The target is a CopY family transcriptional regulator from Actinomycetes. Its binding site spans the face of a helix, the loop that follows, and a neighbouring patch from later in the chain.

Target sequence: MHAGEHEEGRRRHGELEGQVLMVLWAADRPLTGAEVHEGLGAPELSYKTVLTVLTRLLGKGRVAREKVGRAFVFRPVPDGSADAAERMARVLARGADRAAVLQGFVDAIGPADEAMLRALLEGRPGRRP

Starting minibinder: MRIDEIEAVLREIQRELEKKGADVEVRRAEYDDYTFLRITVRTPDQKIRLVFAVFQEDGEETLMFNPAEREKALELLKKLGLEKAAEKLRELQ

Here is the predicted structure of the unmutated complex.
């Protein structure tokens, strides 16, 4: 690319990823790659480029992919402890023997995490079982 | 960081629109290097989903938003006589 702004207003690296995430956050449901492409409203972008960006975001953990019927759909994945907590709860709920799963989890965590968990369960206002 | 200022403006806009009967939601989502704020406004006539993203790249902070949705929000605020809120929204950059 030798012309100044690359004649078509080429996007900075993080701008395209951010724009894809914006399309996903503006949606009220998970979207196919085609729907993401359409939502960008940028006819100069190829579908392949959008899929490459989605795949990159997937590898970074910023987007989740699910198969619905014969199509893949994408949703944004919020960062932080709330998302981690939801994933932990989902893993527990999938287990046929939740008591065994919880026992294994407690056995696997270190002493500092065990102490923290105990304090959270016992010391909170309302100590709800 | 600019994101807290944007959120304060969006929460004020939410309050003003709710006084006018709109159904409004403000959501915040954080990634390691992006923070997103979305204001969703529903009226009988339309639905607005304005998203702001703030991220760092190469030591620079960048603000992005969906311009068509911002224009729709500005037009709605003006239509409802909420000129101060419209000014504050326009000033987010």
């Amino acid at each position: 690319m030798h012309a100044g702004e690359h004649e078509e207003g080429r996007r900075r690296h993080g701008e395209l990823e951010g724009q894809v995430l914006m399309v996903l956050w503006a949606a009220d449901r998970p979207l196919t790659g085609a729907e993401v492409h359409e939502g960008l409203g940028a006819p100069e972008l190829s579908y392949k480029t959008v899929l490459t960006v989605l795949t990159r975001l997937l590898g970074k953990g910023r987007v989740a992919r699910e198969k619905v019927g014969r199509a893949f759909v994408f949703r944004p994945v919020p960062d932080g402890s709330a998302d981690a907590a939801e994933r932990m709860a989902r893993v527990l709920a999938r287990g046929a023997d939740r008591a065994a799963v919880l026992q294994g989890f407690v056995d696997a965590i270190g002493p500092a995490d065990e102490a923290m968990l105990r304090a959270l369960l016992e010391g909170r206002p309302g100590r709800r079982p | 960081m600019r994101i807290d200022e944007i959120e304060a403006v969006l929460r004020e806009i939410q309050r003003e629109l709710e006084k006018k009967g709109a159904d409004v939601e403000v959501r915040r989502a954080e990634y390691d290097d992006y923070t997103f704020l979305r204001i969703t406004v529903r009226t009988p006539d339309q639905k607005i989903r304005l998203v702001f993203a703030v991220f760092q790249e190469d030591g620079e902070e960048t603000l992005m938003f969906n311009p068509a949705e911002r224009e729709k929000a500005l037009e709605l605020l003006k239509k409802l006589g909420l000129e101060k809120a419209a000014e504050k929204l326009r000033e987010l950059q």

The binder lays a sheet across target Gly18, Leu21, Met22 and Trp25, with charged residues around the rim. Each round edits the best binder so far, called the parent sequence. All structures and outcomes here are computed predictions about the interface, not measurements.

## Round 1: Asp32Tyr and Tyr34His

Introducing Asp32Tyr and Tyr34His leaves predicted affinity about the same. Binder position 32 gives up a backbone hydrogen bond and a like-charge approach to target Asp79, and instead rests against target Arg62. Binder His34 keeps the hydrogen bond to the target Gly14 backbone but loses target Glu17 and Leu21. Gains and losses may cancel.

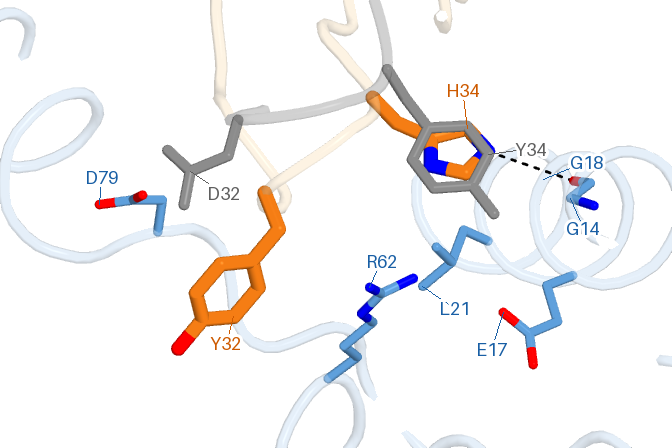
Asp32Tyr and Tyr34His near target Gly14, Arg62 and Asp79, with old side chains gray, new ones orange and target residues blue. Dashes in these pictures mark polar contacts in a single prediction; the description keeps to bonds found in a majority of the models.

## Round 2: Tyr34Trp and Phe36Tyr

Set against the parent sequence, the Tyr34Trp and Phe36Tyr variant is indistinguishable in modelled binding. Both new rings preserve the old contacts, and binder Tyr36 adds a hydrogen bond to the target Gly18 backbone. Elsewhere, the salt bridge to target Arg62 passes from binder Asp33 to Asp32, and binder Glu60 loses its bridge to target Arg12.

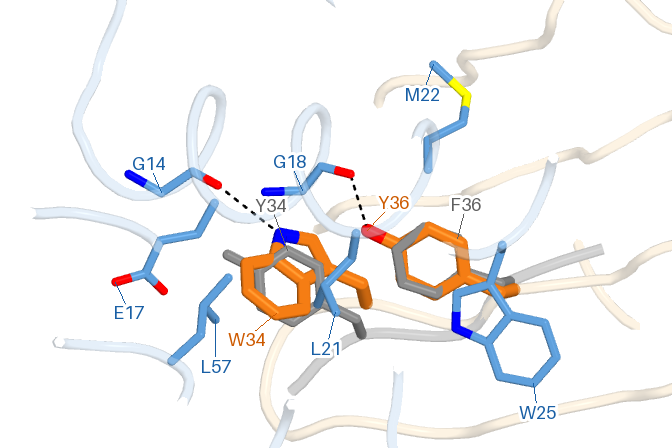
Tyr34Trp and Phe36Tyr beside target Gly18, Leu21, Met22 and Trp25.

## Round 3: Arg38Asn

With Arg38Asn, predicted affinity is diminished. Binder Arg38 lies against target Trp25 and hydrogen-bonds to its backbone. Asparagine is probably too short to do both, although the variant cannot be placed reliably on the target.

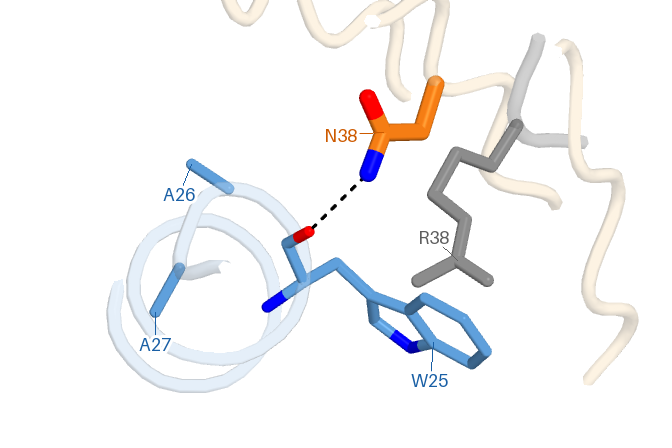
Arg38Asn with target Trp25, Ala26 and Ala27.

## Round 4: Tyr34Glu and Phe55Leu

For Tyr34Glu with Phe55Leu, the binding prediction is a loss. The original rings cover target Gly14, Glu15, Glu17, Gly18 and Leu21, while the variant's contacts are uncertain. A carboxylate near target Glu17 could be repelled, and leucine offers less surface, but neither edit is tested alone.

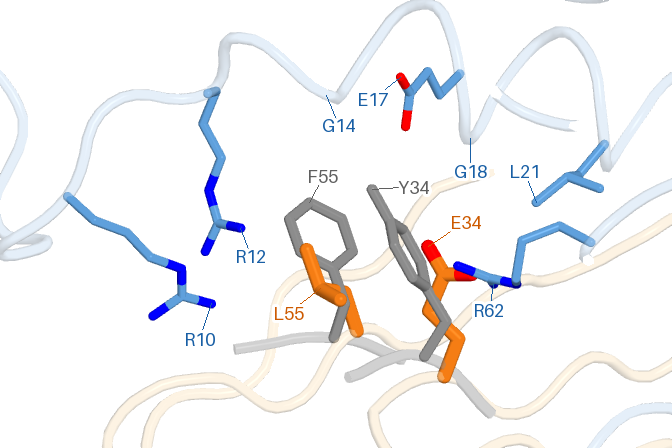
Tyr34Glu and Phe55Leu near target Gly14, Glu17 and Leu21.

## Round 5: Phe65Tyr

Our model suggests that Phe65Tyr does not affect recognition of the target. Binder Phe65, in a loop, only grazes target Met22, whereas tyrosine touches and hydrogen-bonds to target His2. A contact so near a potentially mobile chain end may be worth little.

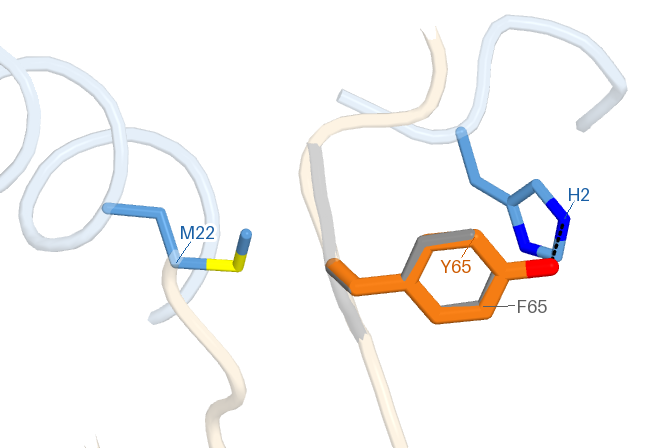
Phe65Tyr near target His2 and Met22, with the old binder overlaid on the new pose.

## Round 6: Glu57Gln

If Glu57Gln goes ahead, the variant is expected to match the parent sequence in binding. Binder Glu57 forms a salt bridge with target Arg12 and a hydrogen bond to the target Gly14 backbone. Neutral glutamine keeps neither, and the binder shifts, so these rim contacts appear dispensable.

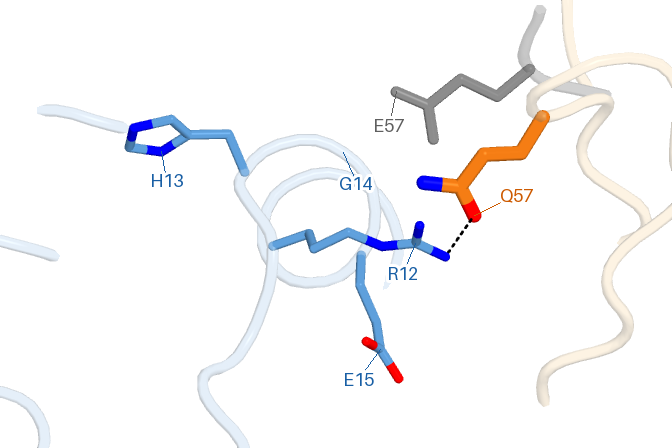
Glu57Gln beside target Arg12, Gly14 and Glu15.

## Round 7: Tyr31Asn

Introducing Tyr31Asn roughly preserves predicted affinity. Binder Tyr31, on the first strand, hydrogen-bonds to target Trp25 and the Val77 backbone and lies against the surrounding patch. Asparagine touches only target Arg62. The contacts do not explain why this costs so little.

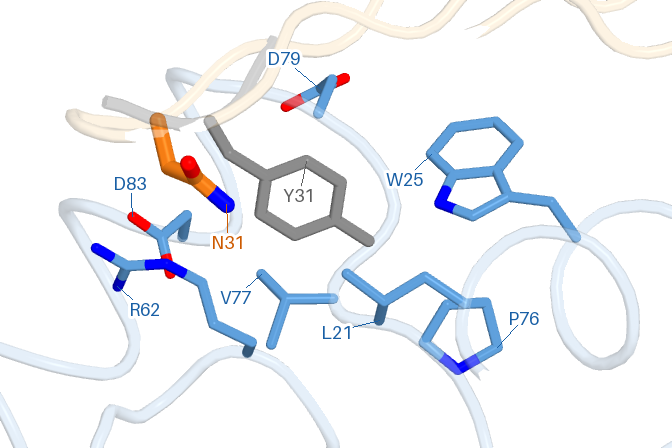
Tyr31Asn among target Trp25, Arg62, Val77 and Asp79.

## Round 8: Phe36Ile

The Phe36Ile variant is predicted to bind better than the parent sequence. On the binder's second strand, phenylalanine contacts target Leu21, Met22 and Trp25. Isoleucine keeps only Trp25, while binder Phe55 gains contact with target Gly18. A compact, beta-branched side chain suits a strand and may let the sheet settle against the helix. Phe36Ile is carried forward.

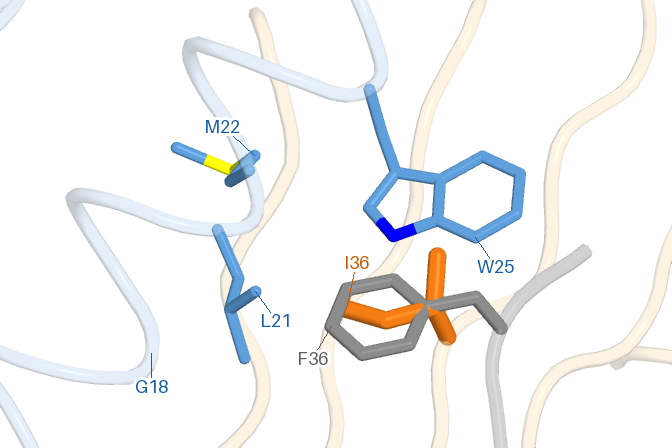
Phe36Ile facing target Gly18, Leu21, Met22 and Trp25.

## Round 9: Arg27Leu

With Arg27Leu, computed affinity is retained. Both side chains lean on target Trp25, suggesting that a hydrocarbon surface serves here with or without a charge. Binder Thr62 loses a hydrogen bond to target Arg12 at no evident cost.

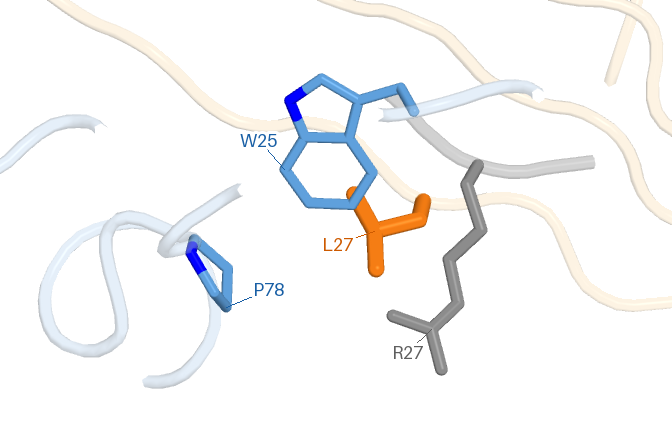
Arg27Leu beside target Trp25 and Pro78.

## Round 10: Glu91Ala

The binding prediction for Glu91Ala is no change. This position lies in the binder's third helix, where neither side chain makes lasting contact with the target.

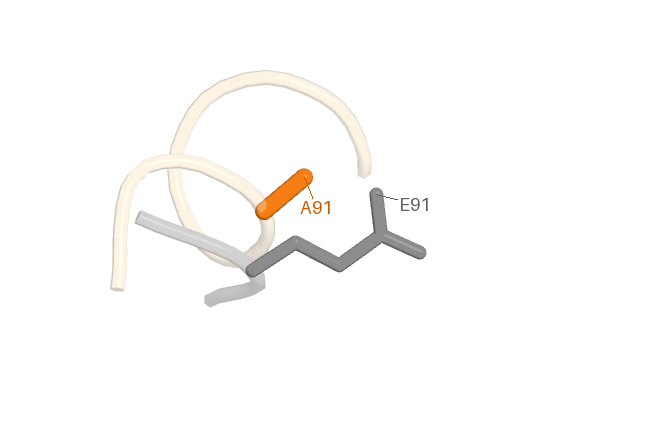
Glu91Ala, with no target residue near enough to draw.

## Round 11: Tyr34Ala

Our model suggests that Tyr34Ala leaves recognition much as it is. In the current parent sequence, binder Tyr34 hydrogen-bonds to target Glu17 and touches target Leu21. Alanine has no persistent contact, so the ring seems to bring little net benefit.

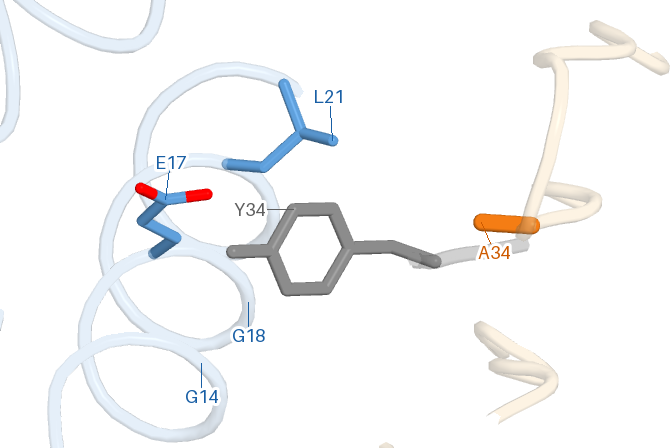
Tyr34Ala near target Gly14, Glu17, Gly18 and Leu21.

## Round 12: Val51Glu

If Val51Glu is made, the parent sequence is expected to remain the better binder by far. Binder Val51, on the third strand, nestles among target Met22, Trp25 and Ala26. The variant yields no dependable bound arrangement, probably because glutamate would bury an unpaired charge in this nonpolar patch.

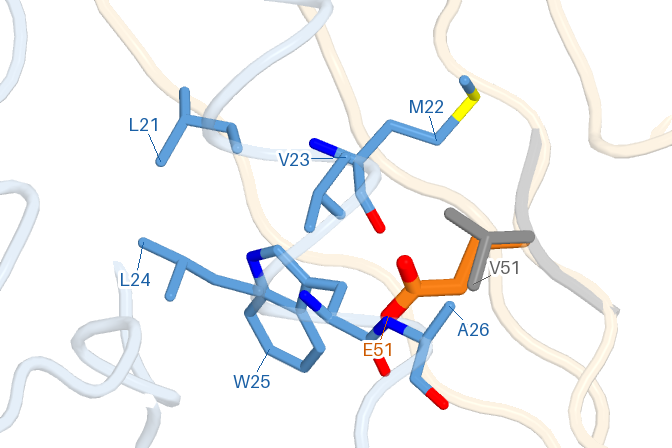
Val51Glu near target Met22, Trp25 and Ala26, with the variant overlaid on the earlier design's pose.

## Round 13: Tyr34Ser

Introducing Tyr34Ser keeps predicted affinity about level. Serine gives up the ring's contacts with target Glu17 and Leu21 and just brushes target Arg62 as the binder shifts. Like alanine, it suggests that bulk is optional here.

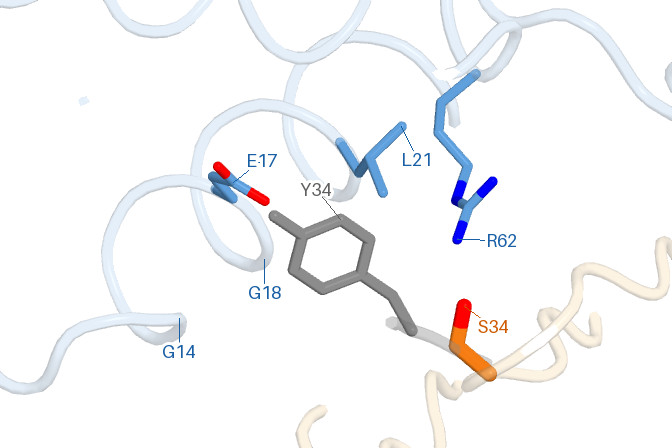
Tyr34Ser with target Glu17, Leu21 and Arg62.

## Round 14: Phe55Tyr and Phe65Trp

Set against the parent sequence, the Phe55Tyr and Phe65Trp variant is superior in modelled binding. Binder position 55 trades target Gly18 for Gly14 and Glu15, a polar edge that may suit tyrosine. Binder Trp65, like the phenylalanine before it, only skims target Met22. Binder Arg49 gains a salt bridge to target Asp28, while binder Glu60 loses one to target Arg12. The credit cannot be divided, and both edits are carried forward.

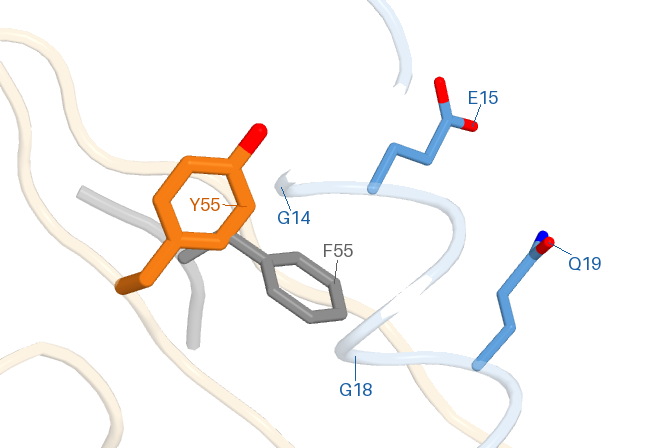
Phe55Tyr beside target Gly14, Glu15, Gly18 and Gln19.

## Round 15: Arg27Gly and Ala29Asn

With Arg27Gly and Ala29Asn, predicted affinity falls. Both original residues touch target Trp25 from the binder's first strand. Glycine loses that contact, asparagine keeps it and adds target Asp79, and the binder shifts. Glycine may loosen the strand, or the polar amide may suit the tryptophan poorly.

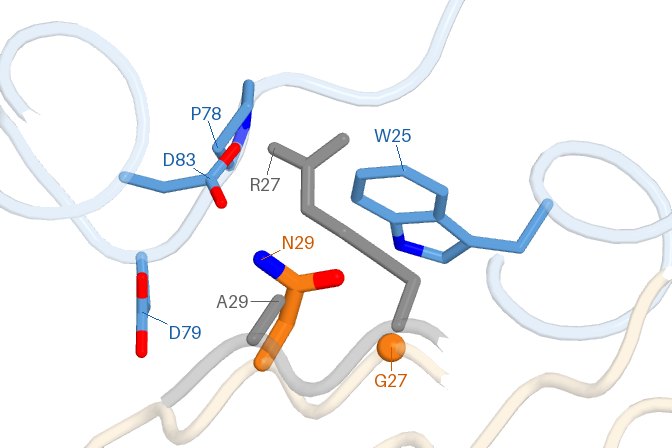
Arg27Gly and Ala29Asn near target Trp25, Pro78 and Asp79.

## Round 16: Tyr34Asn

The binding prediction for Tyr34Asn is a large gain. In this parent sequence, binder Tyr34 hydrogen-bonds to the backbone of target Gly14 and Gly18 and rests on target Glu17. Asparagine keeps the Gly14 bond and still touches Gly18. The binder repositions, so that its Ala53 meets target Gly18, its Glu30 meets target Asp79, and its Thr62 hydrogen-bonds to target Glu15. Binder Asp33 loses a salt bridge to target Arg62 but escapes the like charge of target Glu17.

A short side chain that still bonds to the backbone may permit a closer fit. In earlier parent sequences, alanine and serine lack that bond, while histidine and tryptophan make it with more bulk. Tyr34Asn is kept.

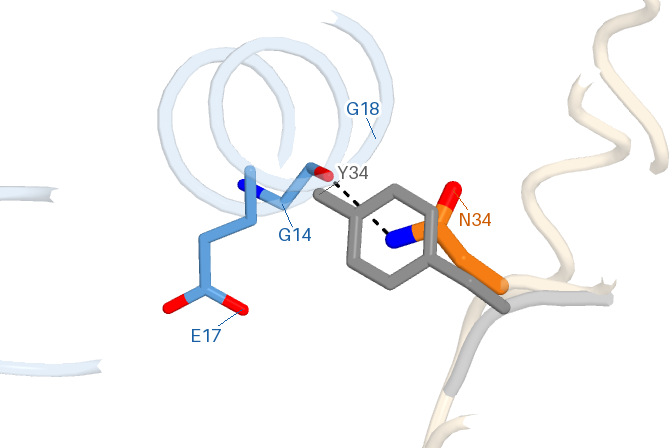
Tyr34Asn near target Gly14, Glu17 and Gly18, with the old binder overlaid on the new pose.

## The resulting design

The best design combines Tyr34Asn, Phe36Ile, Phe55Tyr and Phe65Trp, and is predicted to bind far better than the start.

Final sequence: MRIDEIEAVLREIQRELEKKGADVEVRRAEYDDNTILRITVRTPDQKIRLVFAVYQEDGEETLMWNPAEREKALELLKKLGLEKAAEKLRELQ

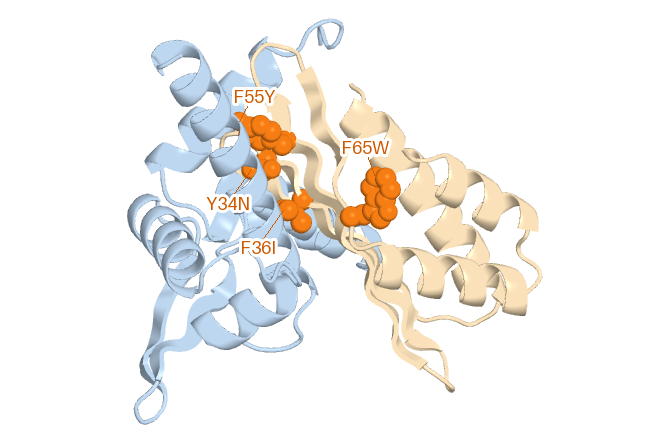
The whole final complex, with the target pale blue, the binder pale orange and side chains that differ from the start as orange spheres.

The predictions favor a compact nonpolar centre, with binder Ile36, Val51, Ala53 and Met64 covering target Leu21, Met22, Trp25 and Ala26, although positions 53 and 64 are untested. Binder Arg27, Ala29 and Arg38 surround target Trp25, with leucine also acceptable at 27. Near target Gly14, the preference is for a short hydrogen-bonding amide at binder position 34 and a ring at 55, where tyrosine is favored in combination with binder Trp65.

The changes to avoid are a negative charge at binder position 51, shortening binder Arg38 to asparagine, and the pairs Tyr34Glu with Phe55Leu and Arg27Gly with Ala29Asn. Rim contacts from binder Tyr31 and Glu57 appear expendable, so predicted binding seems to depend more on how the sheet fits the helix than on adding contacts at its edges.